Interviewer: What is the target, and where does the binder sit?

Designer: It is an archaeal methyltransferase domain-containing protein. The site combines a helix near its N-terminus with several neighboring loops. All structures and binding effects here are computed, not measured.

Interviewer: The target sequence is: MEHHNYDRVRQMREDHIPFARIEELVNAGRGDVIIDFGSGDGFYAVKFAQLIGDGMVYAFEHNSAGVDAIRKNIASNGIKNVQIIEKDICSSDLPGGFNKVFFSNVFHDLDCQDKLLDQLGRVAGLEITFIEFKPDTPFGPPRDIRFSSEELAGKLGRHGFDLVKEIEFEYHYAQKYRARQNR

The starting minibinder, 69 residues long, is: PPDVDAYDEDELLFVIMMSYKEAKEEAKENGEELTDEELVEVIVEKVQDFYDEEIDKDSLREKVKERLN

A model of the two together, with the target as the first chain:
């Protein structure tokens, strides 16, 4: 019963946010080390792990049901290069060596947005990708914590990131950022 | 029955979003205009049907109301 629902949700996700579009945007490749913040059931973590060869995905998820789902997803796909970090994003030290960061529908909920972005801005050449709800949809997180694409770009710019590309979907947008070079 | 906190939030949001879309399409096809309260209840039923299990209705209703804004 529960397994049928996982497949249906993944198809619904594919219909609304096709992974091919996210794959192109993130452009994960061999040797990449990616942090997947708020990994959920590990959908993106597993997908990225399959693209990076000898790289690594660090999947942050503090909810124990989510962690269990990630473990099952890893096992069923034969994944060897995902490390689960069962901790709150805002109270954790970050693993070293990462060059990519991914936030799927989680950044708006974080209490440590500015602190985290300051920390990430110190990583030379870092790329960050966000998926967020559009501000004007009739459905999504509370309106007062949503970001328009312009508001998110403004916040990232203040923390040393330049917008590289944006993709629009029916209810969401995705944005990729790159850390500015120190000079 | 389990509370909504037992579910992956990103997954649940997709299910609620699709239930919303289906409810609006069905109401339009039937020539109906749902009140906000009626819409929430239709969405709750569709989410229960999607998971094919009982979810604590009070917690689910609250989550749906938070996301319909």
């Amino acid at each position: 019963m529960e397994h049928h629902n996982y497949d249906r949700v993944r198809q619904m996700r594919e219909d609304h946010i096709p992974f091919a579009r996210i794959e192109e945007l993130v452009n994960a490749g061999r040797g990449d080390v990616i942090i997947d913040f708020g990994s959920g059931d590990g959908f993106y973590a597993v997908k990225f792990a399959q693209l990076i060869g000898d790289g690594m995905v660090y999947a942050f998820e503090h909810n124990s049901a989510g962690v269990d789902a990630i473990r099952k997803n890893i096992a069923s796909n034969g994944i060897k290069n995902v490390q689960i970090i069962e901790k709150d994003i805002c109270s954790s030290d970050l693993p070293g060596g990462f060059n990519k960061v991914f936030f799927s529908n989680v950044f708006h909920d974080l209490d440590c947005q500015d602190k985290l972005l300051d920390q990430l801005g110190r990583v030379a050449g870092l790329e960050i990708t966000f998926i967020e709800f559009k501000p004007d949809t009739p459905f999504g997180p509370p309106r007062d914590i949503r970001f328009s694409s312009e508001e998110l770009a403004g916040k990232l710019g203040r923390h040393g990131f330049d917008l590289v590309k944006e993709i629009e979907f029916e209810y969401h947008y995705a944005q990729k950022y790159r850390a500015r070079q120190n000079r | 029955p389990p509370d909504v906190d037992a579910y992956d939030e990103d997954e649940l949001l997709f299910v609620i979003m699709m239930s919303y879309k289906e409810a609006k399409e069905e109401a339009k096809e039937n020539g109906e205009e749902l009140t906000d309260e009626e819409l929430v209840e239709v969405i709750v039923e569709k989410v229960q049907d999607f998971y094919d299990e009982e979810i604590d209705k009070d917690s689910l209703r609250e989550k749906v109301k938070e996301r319909l804004n």

Three-letter names mean target residues unless we specify the binder. Each binder mutant is compared with the parent sequence, the best design so far.

The first changes glutamate 11 to lysine and tyrosine 51 to phenylalanine. The glutamate, in helix 1, touches Val9; the tyrosine's loop backbone hydrogen-bonds to Asn5. Is this an upgrade?

Designer: No, more of a predicted sidegrade, so the parent sequence stays. The lysine only grazes Tyr6, Val9 and Asp41, and the phenylalanine has no lasting contact. The original contacts seem to contribute little in this setting.

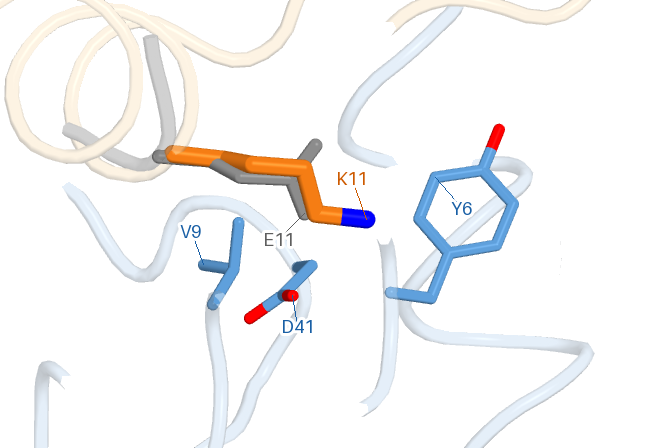
Glutamate 11 (gray) to lysine (orange), with target Tyr6, Val9 and Asp41 (blue). Here and below, any dashes link polar atoms that lie close in one sampled model; the discussion ignores those that don't recur across predictions.

Interviewer: Methionine 18, in helix 1, rests against Met12 and His16. Changing it to phenylalanine would impair recognition. True?

Designer: Not true; predicted recognition stays steady, and the mutation is left out. The ring keeps Met12 but loses His16, suggesting that contact is dispensable.

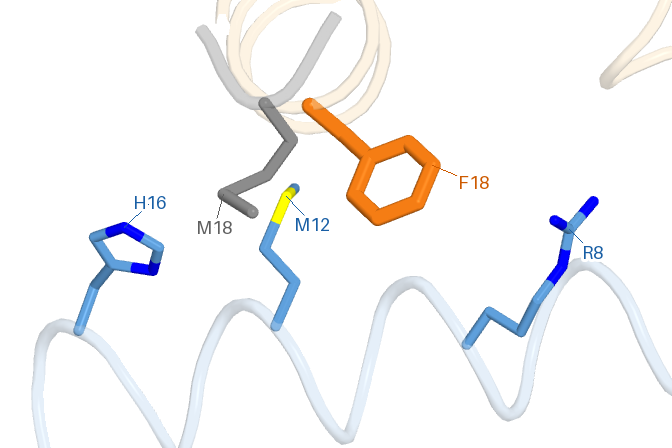
Methionine 18 to phenylalanine, with target Arg8, Met12 and His16.

Interviewer: Aspartate 5, in a loop, hydrogen-bonds to Asn63 through its backbone. Should aspartate 5 to glutamate go into affinity maturation?

Designer: Optional; modelled binding seems unaffected, and aspartate stays. Glutamate makes no consistent contact, so that bond may be worth little alone.

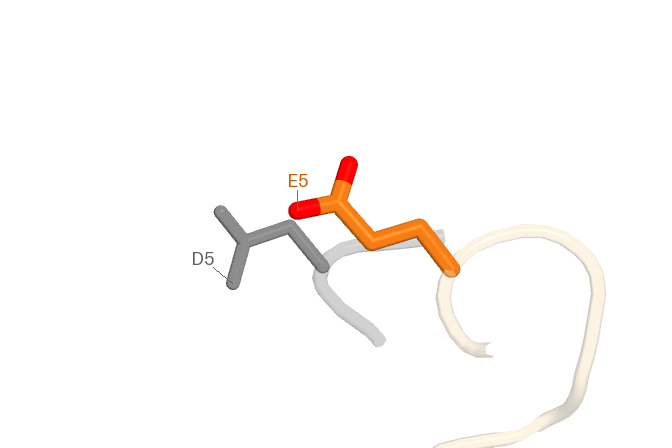
Aspartate 5 to glutamate, with no target residue near enough to draw.

Interviewer: Aspartate 52, also in a loop, just brushes Asn5. Does changing it to isoleucine improve or spoil binding?

Designer: It is predicted to do neither, and is not kept. Isoleucine meets Met1 and Glu2, but chain ends are often mobile, which may limit the value of packing there.

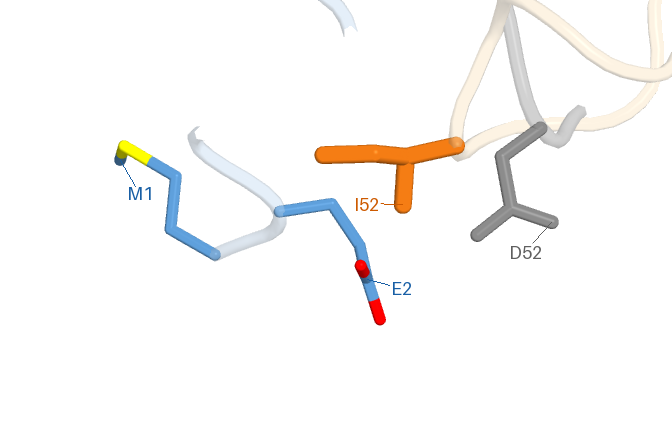
Aspartate 52 to isoleucine, with target Met1 and Glu2.

Interviewer: Take methionine 18 to aspartate with arginine 67 to methionine. The former touches Met12 and His16; the arginine, in helix 3, touches Pro141 and shares a backbone hydrogen bond with Gly140. An upgrade?

Designer: Yes, a predicted upgrade, and both enter the parent sequence. Aspartate retains Met12, while the new methionine keeps the backbone bond and lies against Phe139. Its flexible, nonpolar chain plausibly suits that ring, though neither mutation can be credited separately.

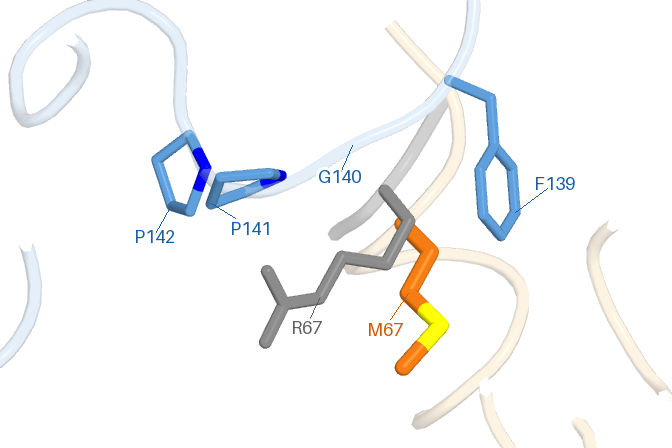
Arginine 67 to methionine, with target Phe139, Gly140, Pro141 and Pro142.

Interviewer: In helix 1, leucine 13 touches Phe133 and Phe139, and isoleucine 16 touches Phe139. Leucine 13 to arginine with isoleucine 16 to valine would impair recognition. True?

Designer: True, predicted recognition is impaired, so both are dropped. Arginine keeps Phe133, forms a salt bridge with Asp109 and hydrogen-bonds to Asn105's backbone, while valine loses steady contact. The polar gains may not repay losing Phe139 at both positions.

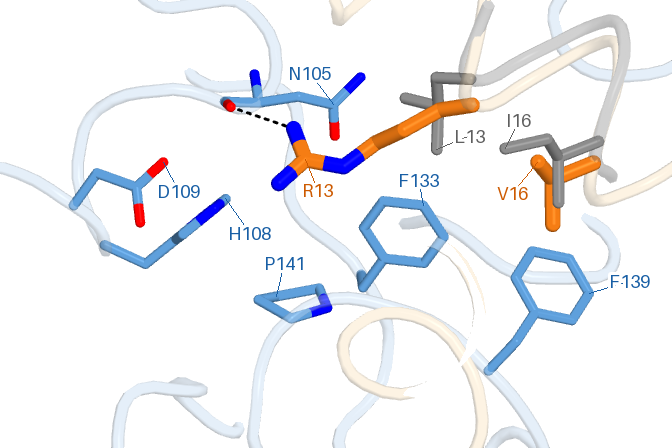
Leucine 13 to arginine and isoleucine 16 to valine, with target Asn105, Asp109, Phe133 and Phe139.

Interviewer: On the same helix, phenylalanine 14 meets Met12, Arg13 and His16, while lysine 21 pairs with Glu170 and touches Tyr171. Should phenylalanine 14 to isoleucine and lysine 21 to isoleucine go into maturation?

Designer: Optional; computed binding seems unaffected, and neither is kept. The isoleucines give up His16 and Glu170 but retain the other partners. New salt bridges from binder Asp18 and Glu22 to target Arg8 may compensate.

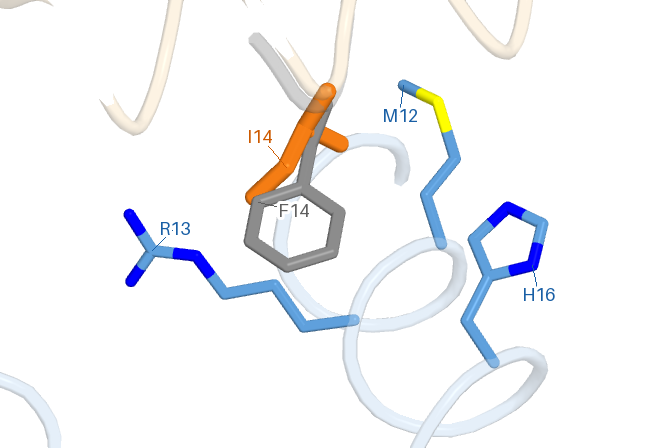
Phenylalanine 14 to isoleucine, with target Met12, Arg13 and His16.

Interviewer: Aspartate 8, in the loop before helix 1, lies against the likewise negative Asp41. Does aspartate 8 to valine improve or spoil binding?

Designer: It tends to improve predicted binding, and joins the parent sequence. Valine contacts Asp41 and Ala65, probably relieving charge repulsion while adding a little nonpolar packing.

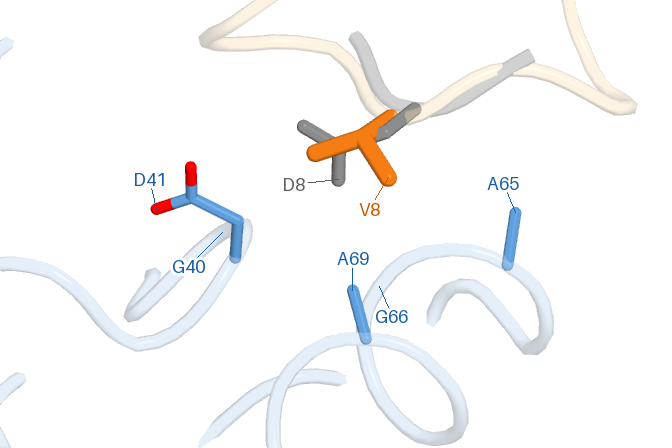
Aspartate 8 to valine, with target Gly40, Asp41, Ala65 and Gly66.

Interviewer: Tyrosine 51 now has no stable target contact. Is tyrosine 51 to asparagine an upgrade?

Designer: No, a sidegrade in the predictions, so tyrosine remains. Asparagine merely skims Met1. Together with the earlier phenylalanine, this suggests a tolerant position at the rim.

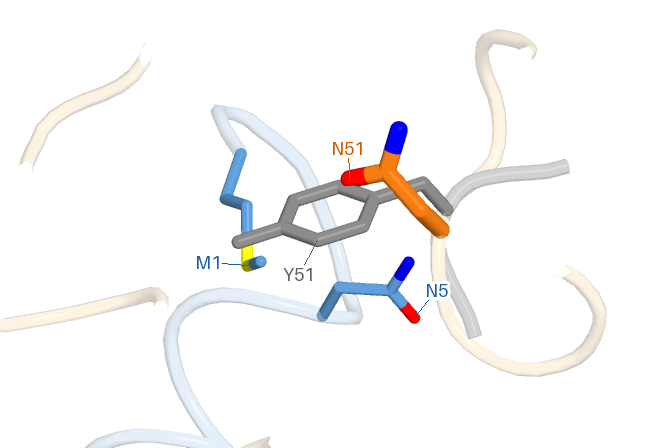
Tyrosine 51 to asparagine, with target Met1 and Asn5.

Interviewer: Methionine 17, in helix 1, nestles among His16, Phe139, Tyr171 and His172. Phenylalanine 50, in helix 2, covers Asn5, Arg8, Val9 and Met12. Methionine 17 to histidine with phenylalanine 50 to glutamine would impair recognition. True?

Designer: True, recognition is expected to suffer, and the parent sequence stands. Histidine loses His172, and glutamine keeps only Arg8, adding a hydrogen bond there. Both replace hydrophobic side chains with more polar ones, a likely cost that could come from either.

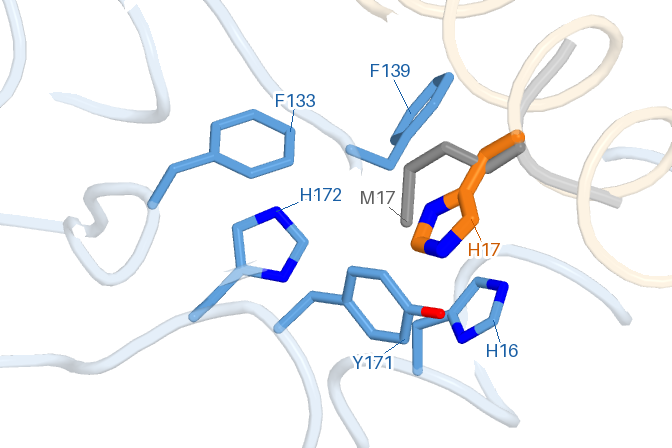
Methionine 17 to histidine, with target His16, Phe139, Tyr171 and His172.

Interviewer: Lysine 21 still bridges to Glu170 and touches Tyr171. Should lysine 21 to arginine go into maturation?

Designer: Optional; predicted binding holds level, and lysine stays. Arginine keeps Tyr171 and trades the salt bridge for a hydrogen bond and packing with His16, apparently an even exchange.

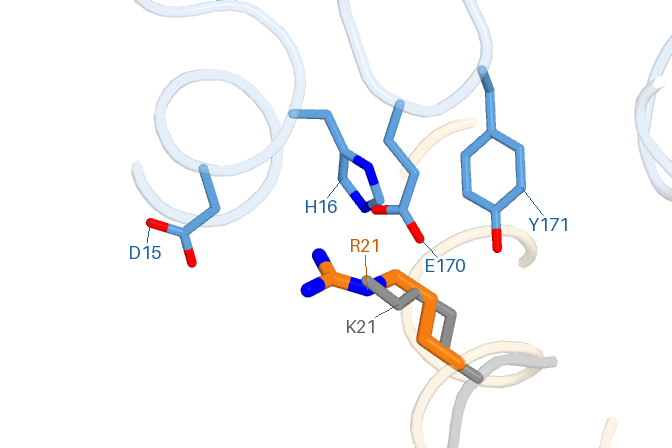
Lysine 21 to arginine, with target His16, Glu170 and Tyr171.

Interviewer: Isoleucine 16 leans on Phe139. Does isoleucine 16 to leucine improve or spoil binding?

Designer: It improves modelled binding and is carried forward. Leucine touches the same ring. Elsewhere, binder Val8 gains target Gly40 and Gly66, and binder Asp10 forms a salt bridge with target Arg13. Unlike isoleucine and valine, leucine does not branch next to the backbone, which may help the helix settle.

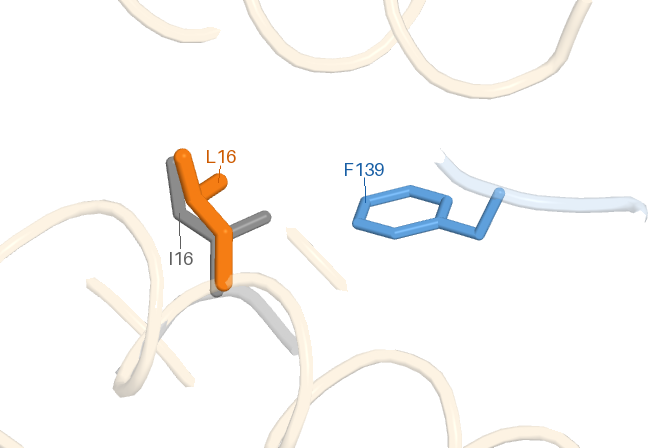
Isoleucine 16 to leucine, with target Phe139.

Interviewer: Consider glutamate 11 to isoleucine with lysine 21 to arginine. The glutamate touches Val9 and the like-charged Asp41; the lysine engages Glu170 and Tyr171. An upgrade?

Designer: No, a large predicted downgrade, and both are discarded. The binder shifts: isoleucine retains only Val9, arginine hardly reaches its partners, and the binder's opening loop loses Gly40, Asp41 and Asn63. Arginine alone is neutral in the previous parent sequence, so suspicion falls on position 11 or the combination.

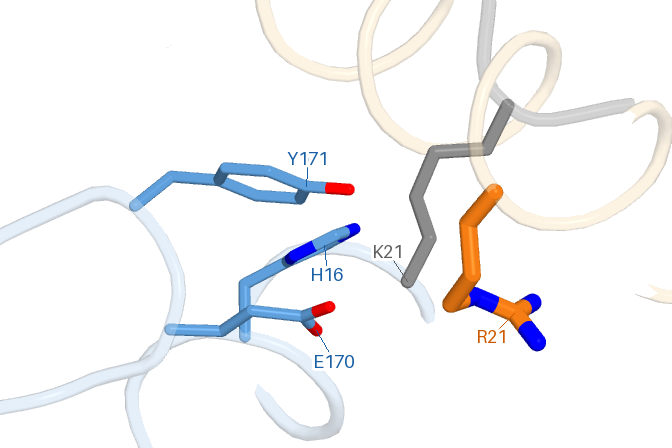
Lysine 21 to arginine, with target His16, Glu170 and Tyr171.

Interviewer: In helix 1, glutamate 9 sits near the negative Asp109, and tyrosine 20 touches Pro138 and Phe139. Glutamate 9 to glutamine with tyrosine 20 to tryptophan would impair recognition. True?

Designer: Not true; predicted recognition improves, and both join the parent sequence. Glutamine has no regular partner but removes the like-charge pairing. Tryptophan keeps both contacts and extends to Tyr171. Less repulsion, a broader aromatic surface, or both could explain the gain.

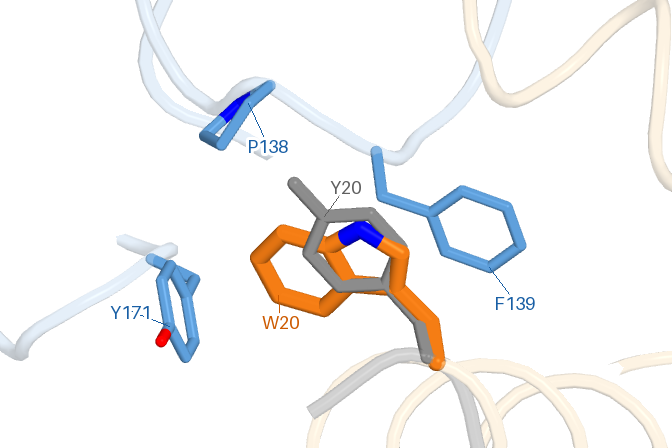
Tyrosine 20 to tryptophan, with target Pro138, Phe139 and Tyr171.

Interviewer: Phenylalanine 50 covers Asn5, Arg8, Val9 and Met12, with a backbone hydrogen bond to Arg8. Glutamate 66, in helix 3, touches Pro142. Should phenylalanine 50 to tryptophan and glutamate 66 to valine go into maturation?

Designer: No; they severely undermine predicted binding and stay out. Both keep their neighbors, but that hydrogen bond disappears, the binder moves, and its opening loop loses Asp41, Asn63 and Ala65. The bulkier ring may lever it out of place, although valine could contribute.

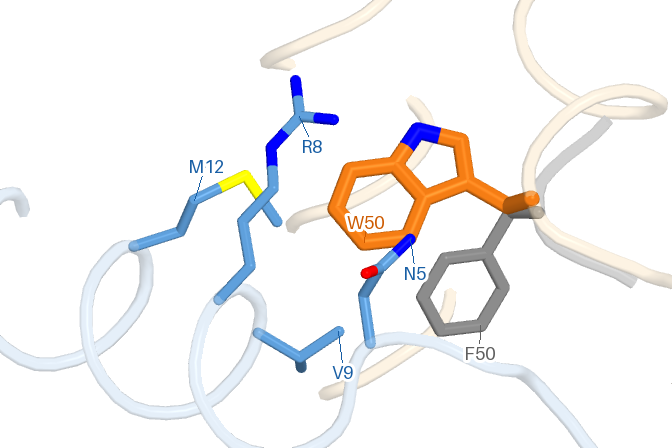
Phenylalanine 50 to tryptophan, with target Asn5, Arg8, Val9 and Met12.

Interviewer: Glutamate 11 now touches Asn5, Val9 and Asp41 and hydrogen-bonds to Tyr6's backbone. Does glutamate 11 to lysine, alone, improve or spoil binding?

Designer: It spoils predicted binding badly, so glutamate stays. Lysine only grazes Val9, and the binder's opening loop again loses contacts. The first mutant tolerates this mutation alongside another, but there glutamate has no Tyr6 bond to lose. It seems to have become an anchor as the interface developed.

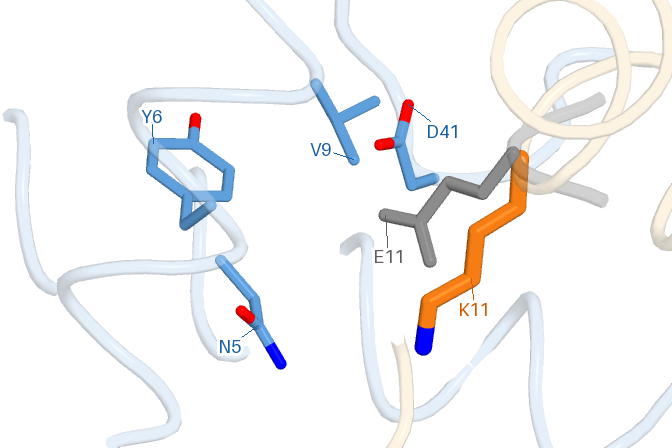
Glutamate 11 to lysine, with target Asn5, Tyr6, Val9 and Asp41.

Interviewer: Leucine 13 now meets Asn105 and Phe133, while tryptophan 20 spans Pro138, Phe139 and Tyr171. Is leucine 13 to phenylalanine with tryptophan 20 to serine an upgrade?

Designer: No, a steep computed downgrade, and neither is kept. The binder repositions, with phenylalanine touching Phe133, Thr137, Phe139, Tyr171 and His172, and serine finding no steady partner. Losing tryptophan's surface or accommodating the new ring could be responsible.

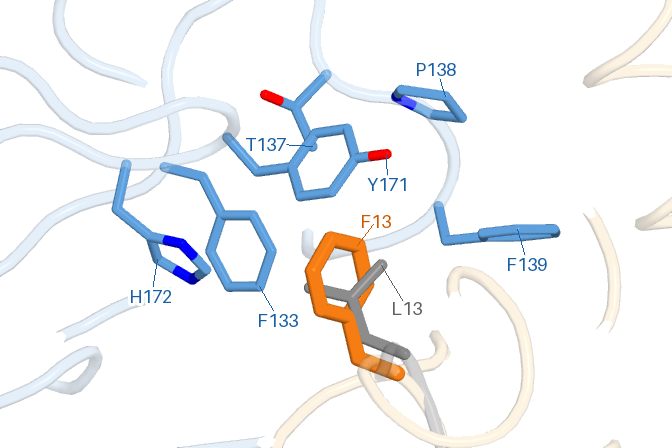
Leucine 13 to phenylalanine, with the old binder overlaid on the new pose beside target Phe133, Phe139, Tyr171 and His172.

Interviewer: Which design is best overall?

Designer: The one carrying aspartate 8 to valine, glutamate 9 to glutamine, isoleucine 16 to leucine, methionine 18 to aspartate, tyrosine 20 to tryptophan and arginine 67 to methionine. Its predicted binding is far better than the starting design's, with a confidently modelled interface.

Its sequence is: PPDVDAYVQDELLFVLMDSWKEAKEEAKENGEELTDEELVEVIVEKVQDFYDEEIDKDSLREKVKEMLN

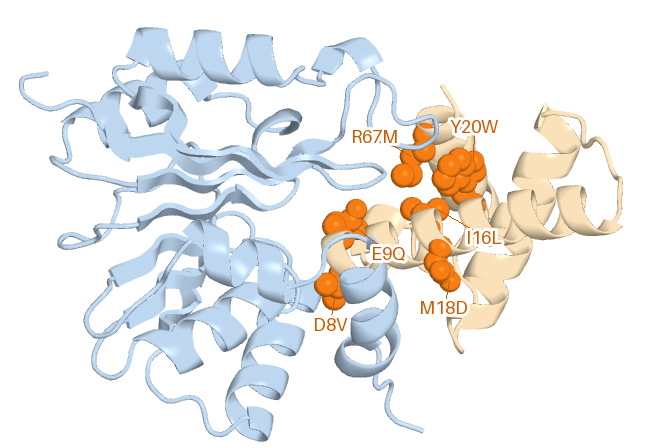
The final complex, with the target pale blue, the binder pale orange and side chains that differ from the start as orange spheres.

Interviewer: What does this target want from a binder?

Designer: The predictions favor a hydrophobic cradle around target Phe139, including binder Leu16, Met17, Trp20 and Met67, with binder Leu13 against target Phe133. Binder Met67 and Asn69 also hydrogen-bond along the target's Gly140 to Arg143 stretch.

Against the target's N-terminal helix, they favor phenylalanine at binder position 50 and, in the developed interface, a hydrogen-bonding glutamate at 11. Position 8 suits a small nonpolar side chain, and a neutral one at 9 may help. Positions 5, 18, 51 and 52 appear tolerant.

They disfavor mutants that put polar residues into the hydrophobic contacts at 13, 17, 20 or 50, or larger rings at 13 or 50, though that evidence comes from paired mutations. Removing a like-charge pairing can help, but first check what else the residue does: binder Glu11 sits beside target Asp41 and is still predicted to be worth keeping.